# Interface changes in a nanobody against a DUF433 domain-containing protein

The target is a DUF433 domain-containing protein.

Target sequence: MKEAQLLQRIVVDPKVMAGKPVIRGTRLPVEYILKLLAHGATVEEILQEYSGLTHEDIQACLLFATRVLEKTDFMPLIASEE

Starting nanobody (numbered sequentially, as is the target): EVQLVESGGGVVQPGGSLRLSCAASGFSVILNDLYWYRQAAGIERELIAAILVWGSTHYVDSVKGRFTISRDNSENTMYLQMNSLRAEDTGLYYCATLRWELLSLPRKYWGQGTLVTVSS

Here is the predicted structure of the unmutated complex.
């Protein structure tokens, strides 16, 4: 699956969870999914807990975090160093 | 359906021990934050212990060192081990979870409570 298609599964809407990134069509924040994974939850366990999710939704959360880290690495450098 | 059922309450002498259980259904105890509350007669419910998704545990000062919260994924059950019980520990003990929902705002679910009486 192309990365651009995966990222479309993540939405930011000010009216949904105060603008936190969520999985499209849900109120589940990306950060919550990432916390579960960090605690050692398997993708299978998460999908059993929330049967409306797909494996691609979990992959999209991970990809979103990767893209945030990429932007953070660039933002602290301040594009215009004198 | 999300459901929490407490058990293990009873009458015990001061200094004694009890182990409370909170059997969960409709969600996994390792994927949700879990709490024990207690309520003495005429008083609002008091949070006394928490075990978070990360596994970290938290206790109010009045129970720290005497109570231990834990969970068992294979039984999908949370526990509260209560040692060195005192008369002031008497009350109705509730388990609760704050659960992220797929289509709605996060919701808190409560058990029905189990009564602990510490008396001679």
């Amino acid at each position: 699956m192309k990365e651009a298609q995966l990222l479309q599964r993540i939405v930011v809407d000010p009216k949904v969870m105060a603008g936190k990134p969520v999985i499209r069509g849900t109120r589940l924040p990306v950060e919550y999914i990432l916390k579960l994974l960090a605690h050692g939850a398997t993708v299978e366990e998460i999908l059993q807990e929330y049967s409306g999710l797909t494996h691609e939704d979990i992959q999209a959360c991970l990809l979103f975090a990767t893209r945030v880290l990429e932007k953070t690495d660039f933002m602290p450098l301040i594009a215009s160093e004198e | 359906e999300v459901q929490l059922v407490e058990s293990g309450g009873g009458v015990v002498q001061p200094g004694g021990s009890l182990r409370l259980s909170c059997a969960a259904s409709g969600f996994s105890v390792i994927l949700n934050d879990l709490y024990w509350y207690r309520q003495a007669a005429g008083i609002e419910r008091e949070l006394i212990a928490a075990i978070l998704v990360w596994g970290s545990t938290h206790y109010v000062d009045s129970v720290k060192g005497r109570f231990t919260i834990s969970r068992d994924n294979s039984e999908n059950t949370m526990y509260l081990q209560m040692n060195s019980l005192r008369a002031e520990d008497t009350g109705l003990y509730y388990c609760a979870t704050l659960r992220w929902e797929l289509l709605s705002l996060p919701r808190k679910y409560w058990g029905q409570g189990t009564l602990v009486t510490v008396s001679s």

All structures and binding changes described here are computed predictions, not experimental observations.

## CDR3 and CDR1 at target Glu49 and the Gly25–Arg27 loop

Round 1 looks at R99G, and the predicted call is a large loss of binding. In the binder's CDR3, Arg99 forms a salt bridge with target Glu49 and hydrogen-bonds to its backbone. Glycine has no side chain to do either, and the variant cannot be placed reliably on the target. The starting design remains the current lead.

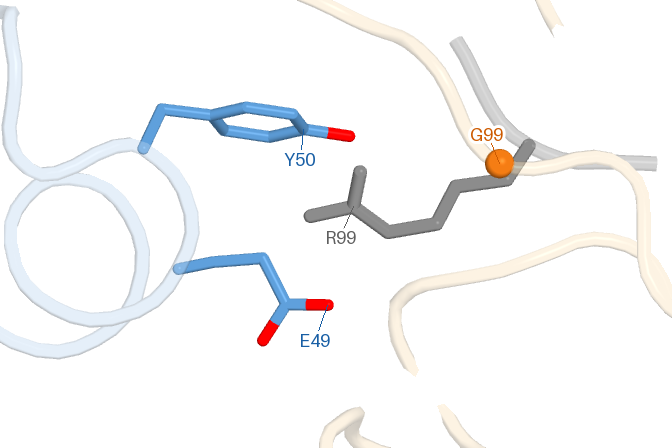
R99G beside target Glu49 and Tyr50, with the old side chain gray, the new one orange and target residues blue. In every panel, a dashed line is a polar contact in that particular model; a bond that most other predictions lack is treated as absent in the text.

The L103Y, S104G variant of round 2 shows essentially unchanged predicted binding and is not kept. Binder Leu103 only grazes target Gly25 and Arg27, whereas tyrosine rests against target Thr26. Position 104 stays marginal. Binder Arg99 loses its hydrogen bond to the target backbone, which may offset the added packing.

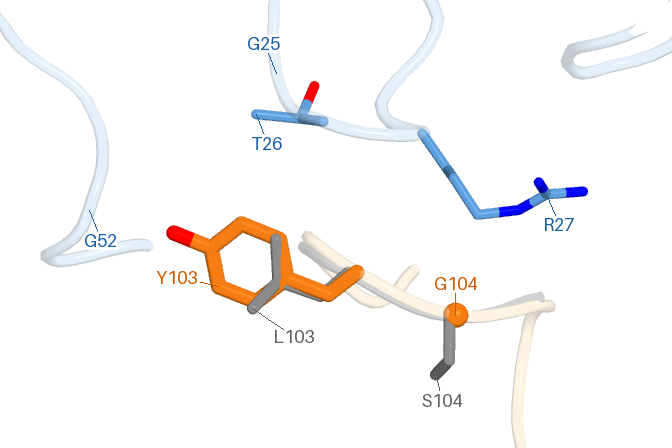
L103Y and S104G near target Gly25, Thr26, Arg27 and Gly52.

In round 3, S28T and L103W are examined, and predicted binding is about the same. In CDR1, threonine retains the backbone hydrogen bond to target Glu49 and adds a side-chain one, while the tryptophan lies against target Gly25 and Thr26. These extra contacts bring no evident benefit, and neither change is kept.

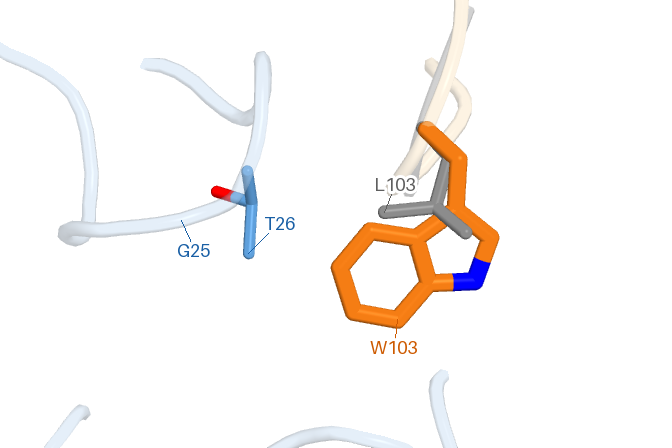
L103W next to target Gly25 and Thr26.

The S28D variant of round 4 is predicted to bind less tightly than the current lead. The backbone of binder Ser28 hydrogen-bonds to target Glu49, but with aspartate the bound arrangement becomes uncertain. Repulsion between neighboring carboxylates is a plausible cause, consistent with the tolerance of neutral threonine.

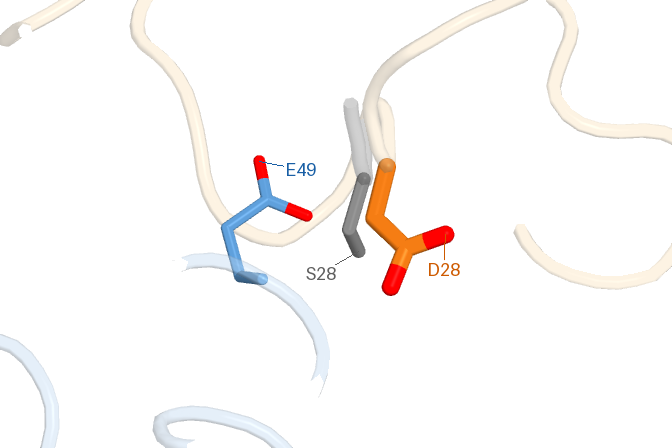
S28D beside target Glu49.

Round 5 looks at R99L, and the prediction is sharply reduced binding. No dependable complex emerges once the arginine's bonds to target Glu49 are removed. Leucine supplies bulk yet fares as glycine does, suggesting that charge and hydrogen bonding are what matter here.

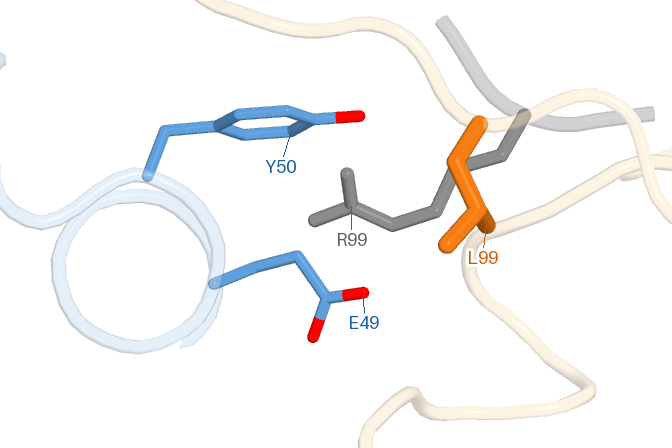
R99L beside target Glu49 and Tyr50.

## Target Glu45, Tyr32 and the patch around Leu28

The I30K, W100Q variant of round 6 shows improved predicted binding and becomes the current lead. Binder Ile30 hardly reaches target His39 and Glu45, whereas lysine lies along Glu45 and forms a salt bridge with it. Glutamine at 100 preserves the packing on target Tyr32 and the backbone hydrogen bond to target Tyr50, but gives up target Met17 and Pro29. Binder Trp54 also loses its backbone bond to target His39. The new charge pair may outweigh these losses, although neither change is tested alone.

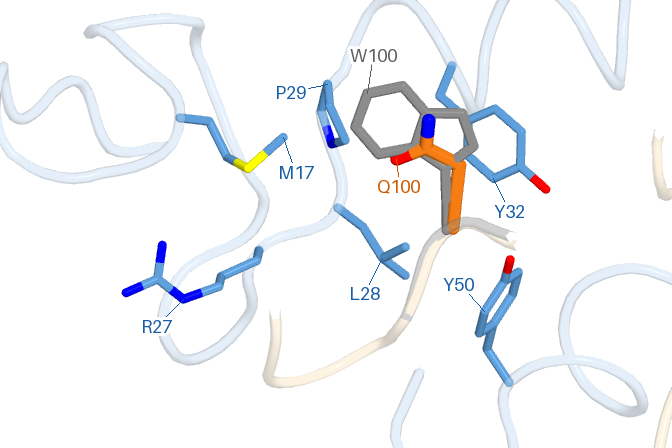
W100Q among target Met17, Pro29, Tyr32 and Tyr50.

Round 7 examines K30Y with L102N, and predicted binding is greatly diminished. Tyrosine forfeits the salt bridge to target Glu45. Asparagine retains the backbone pairing with target Arg27 but loses the leucine's packing against target Thr26, Leu28, Tyr50 and Leu53. A polar amide probably suits this largely hydrophobic patch poorly, though either change could drive the decline.

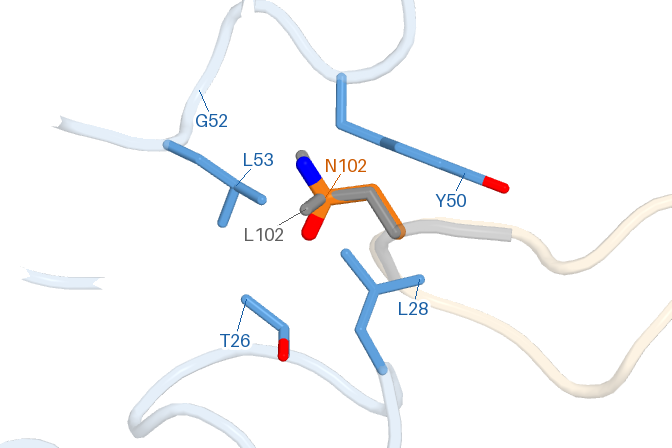
L102N among target Thr26, Leu28, Tyr50, Gly52 and Leu53.

## CDR3 and CDR1 along target Arg27 and the acidic helix

The L105G variant of round 8 is predicted to bind more tightly than the current lead and replaces it. Binder Leu105 only brushes target Met17 and Arg27, so little contact is sacrificed. With glycine there, binder Leu102 gains packing on target Gly52, and binder Pro106 on target Met17. A smaller, more flexible residue may let CDR3 settle closer.

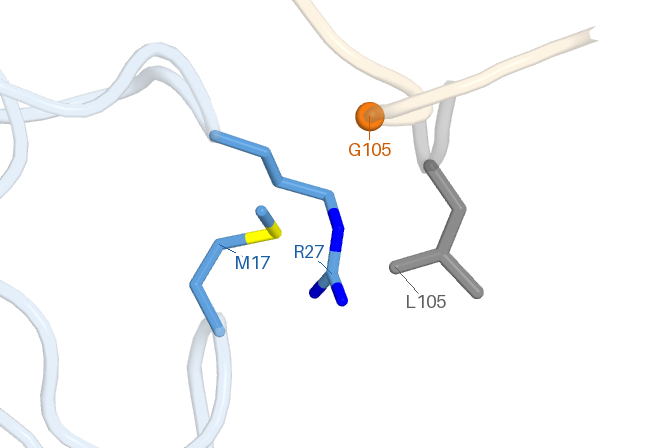
L105G near target Met17 and Arg27.

Round 9 looks at F27H, with no appreciable effect predicted. Both rings make only glancing contact with target Glu49. Binder Ser28 gains a hydrogen bond to that glutamate without evident benefit, and the change is not carried forward.

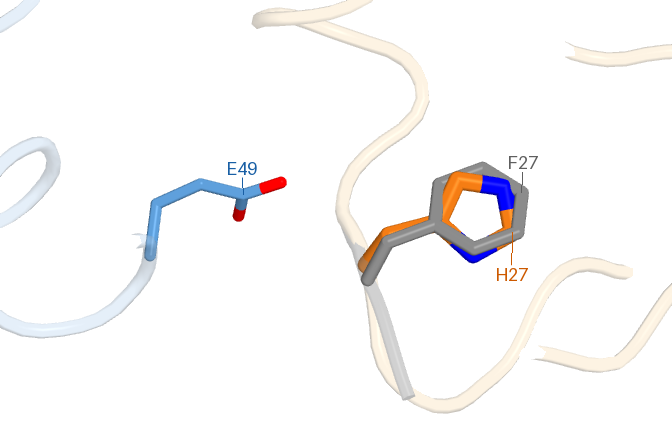
F27H near target Glu49.

The Q100P, S104G variant of round 10 shows reduced predicted binding. Proline maintains the contacts with target Tyr32 and Tyr50, and position 104 still skims target Arg27. Binder Ser28 and Arg99 even gain interactions, so the contacts do not explain the loss.

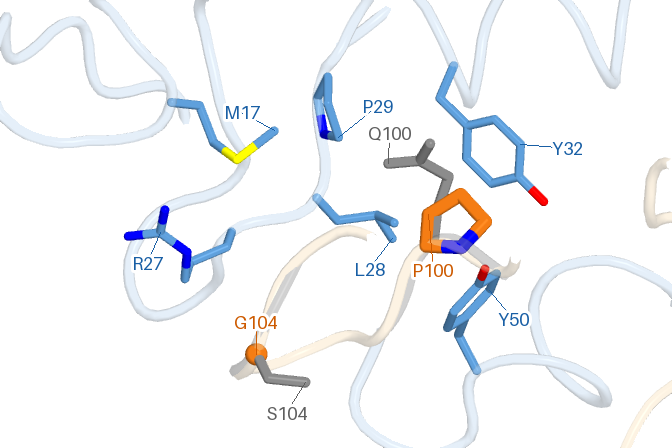
Q100P and S104G with target Met17, Arg27, Tyr32 and Tyr50.

In round 11, L31R is examined, and predicted binding is diminished. Arginine forms a salt bridge with target Glu45 but loses the leucine's backbone hydrogen bond to target Tyr32 and its packing on target Glu49. Binder Ser28 also loses its backbone bond, and binder Lys30 its packing. A second cation at Glu45 appears to unsettle CDR1.

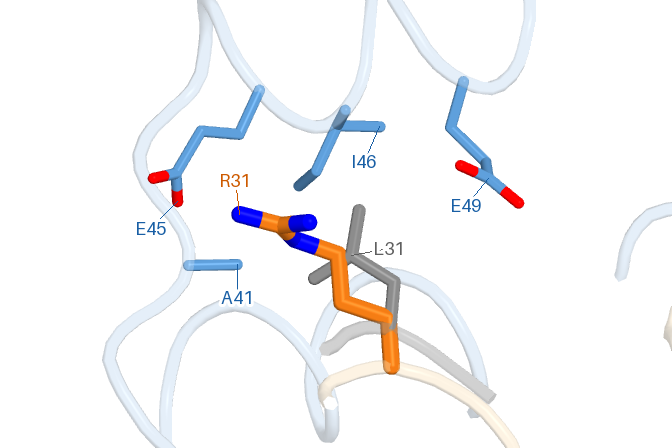
L31R among target Ala41, Glu45, Ile46 and Glu49.

The S104L variant of round 12 is expected to bind about as tightly as the current lead, which stands. Like serine, leucine scarcely meets target Arg27, so its added hydrophobic surface probably goes unused.

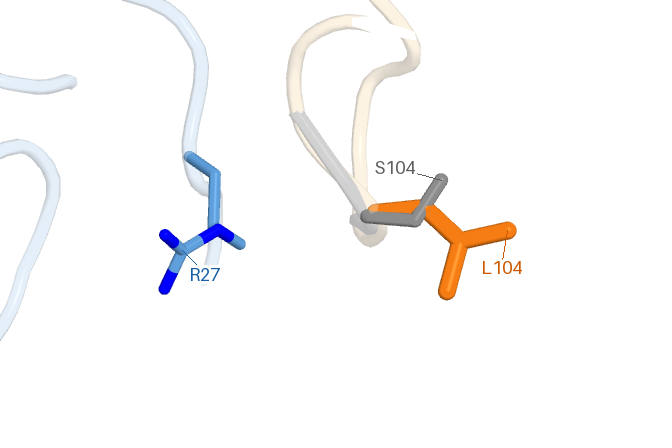
S104L near target Arg27.

## Target His39 and the surfaces around Tyr50

Round 13 looks at W54L with L102W, and the predicted call is weaker binding. In CDR2, leucine retains packing on target Lys35 and His39 and regains the backbone bond to His39. Tryptophan at 102 holds most of the earlier contacts but loses target Tyr50, perhaps because the indole fits the patch less well.

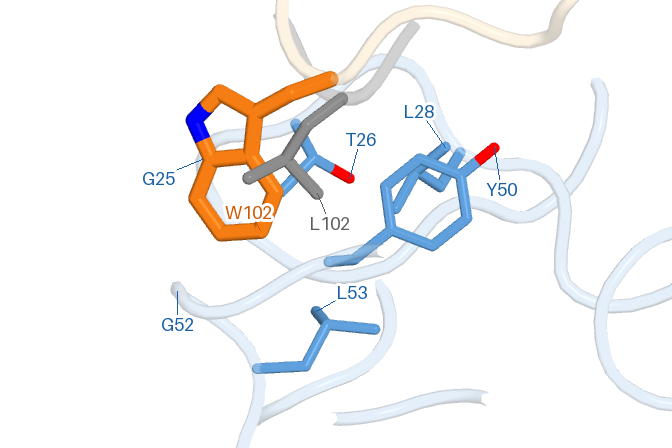
L102W among target Thr26, Leu28, Tyr50, Gly52 and Leu53.

The K30Y, N32Y variant of round 14 shows reduced binding in the model. Binder Tyr30 hydrogen-bonds to the backbone of target His39 and rests on target Ala41. The tyrosine replacing binder Asn32 still bonds to target Glu49, adds a bond to target Tyr50 and packs against both. However, the salt bridge to target Glu45 disappears, as does the contact of binder Leu102 with target Gly52, and the gains apparently do not compensate.

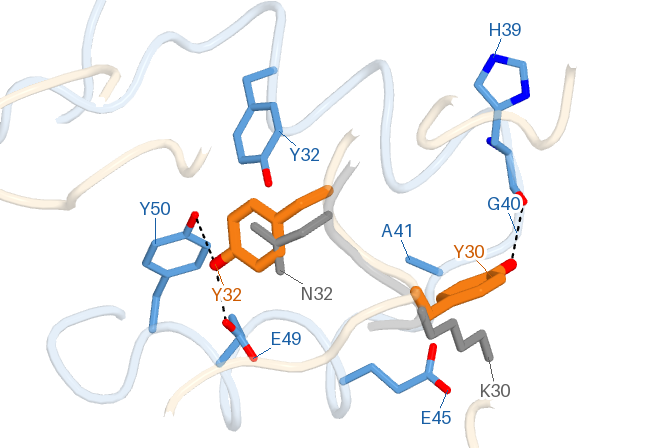
K30Y and N32Y with target His39, Ala41, Glu45, Glu49 and Tyr50.

Round 15 examines V53L with L102W, and predicted binding falls. Binder Val53 only grazes target Leu36, whereas leucine packs against target Lys35, Leu36 and His39. Binder Trp102 again loses target Tyr50. Its presence in two weaker variants makes it the likelier cause, although it is never isolated.

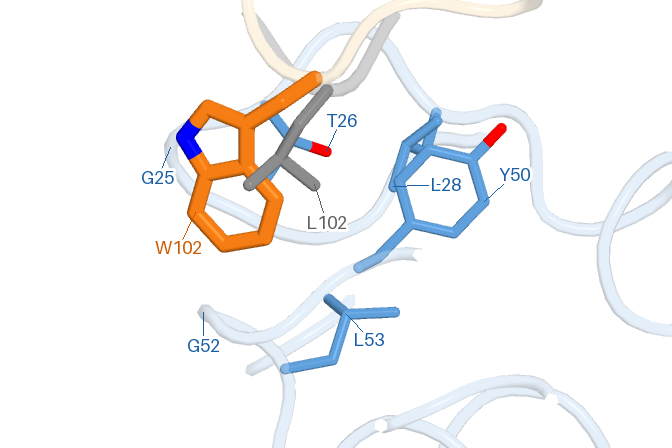
L102W with target Gly25, Thr26, Leu28, Tyr50 and Leu53.

The W54S variant of round 16 is predicted to bind more tightly than the current lead and is carried forward. Serine stays against target His39 and gives up the tryptophan's contact with target Lys35. The contacts alone do not explain the gain, but a small polar residue may be easier to accommodate beside this helix.

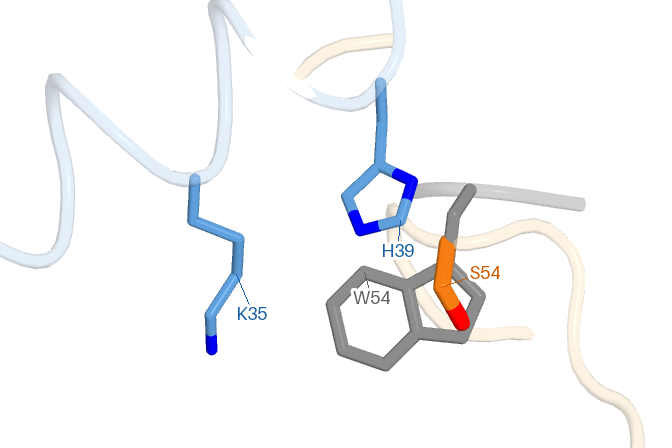
W54S beside target Lys35 and His39.

## Target Glu49 and Leu36

Round 17 looks at R99S, and the prediction is reduced binding. Arginine packs against target Glu49, pairs with its charge and bonds to its backbone, while serine makes no lasting target contact. A short, neutral hydroxyl group seems unable to substitute.

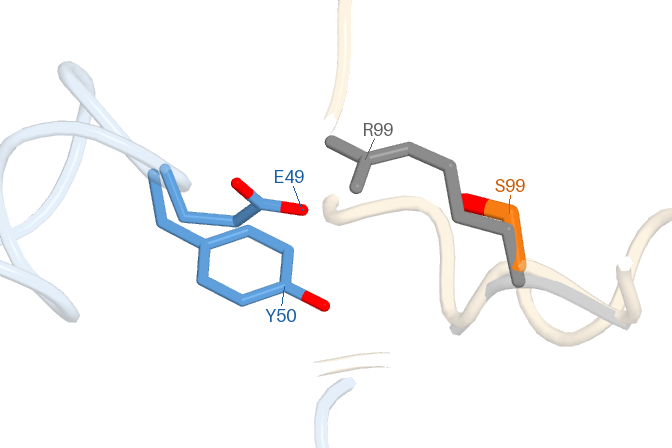
R99S beside target Glu49 and Tyr50.

The L31I, G105I variant of round 18 shows weaker predicted binding. Binder Ile31 reproduces the leucine's contacts with target Tyr32, Leu36 and Glu49, and position 105 remains at the fringe of target Arg27. The contacts offer no explanation, though β-branching at either position could strain its loop.

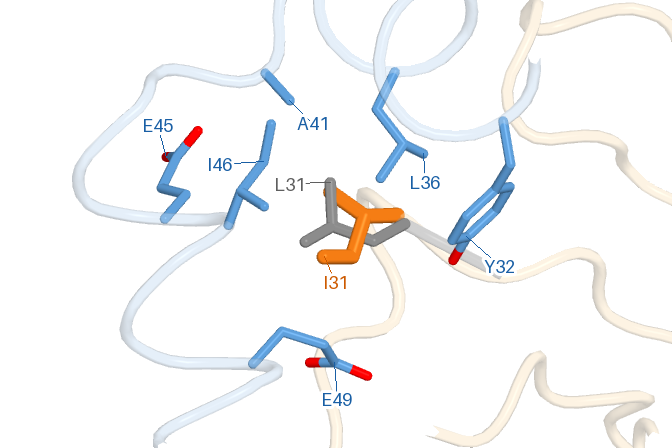
L31I among target Tyr32, Leu36, Glu45 and Glu49.

## The whole interface

The best design carries I30K, W54S, W100Q and L105G, and its predicted binding is far better than that of the start.

Final sequence: EVQLVESGGGVVQPGGSLRLSCAASGFSVKLNDLYWYRQAAGIERELIAAILVSGSTHYVDSVKGRFTISRDNSENTMYLQMNSLRAEDTGLYYCATLRQELLSGPRKYWGQGTLVTVSS

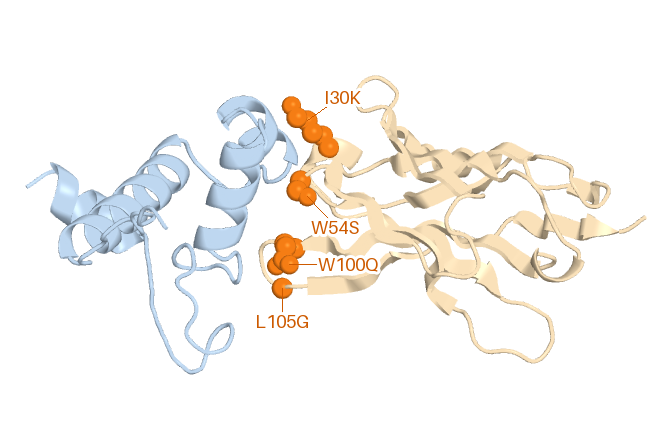
The final complex, with the target pale blue, the binder pale orange and side chains that differ from the start as orange spheres.

The predictions favor a binder that meets the target's acidic helix with positive charge, placing Arg99 at target Glu49 and Lys30 at target Glu45. Arg99 has the firmest support, since glycine, leucine and serine each weaken modelled binding on their own. Binder Ser28 and Asn32 add hydrogen bonds to Glu49. Leucine is favored at 31, against target Leu36, and at 102, on the patch around target Leu28, Tyr50 and Leu53. Glutamine suffices at 100 to hold target Tyr32 and Tyr50, while small residues are preferred at 54 and 105.

The predictions argue against an acid at binder position 28 and arginine at 31. Paired changes also cast doubt on tyrosine at 30, proline at 100, and asparagine or tryptophan at 102. The substitutions tried at peripheral positions 27, 103 and 104 offer no predicted gain, even where they add contacts.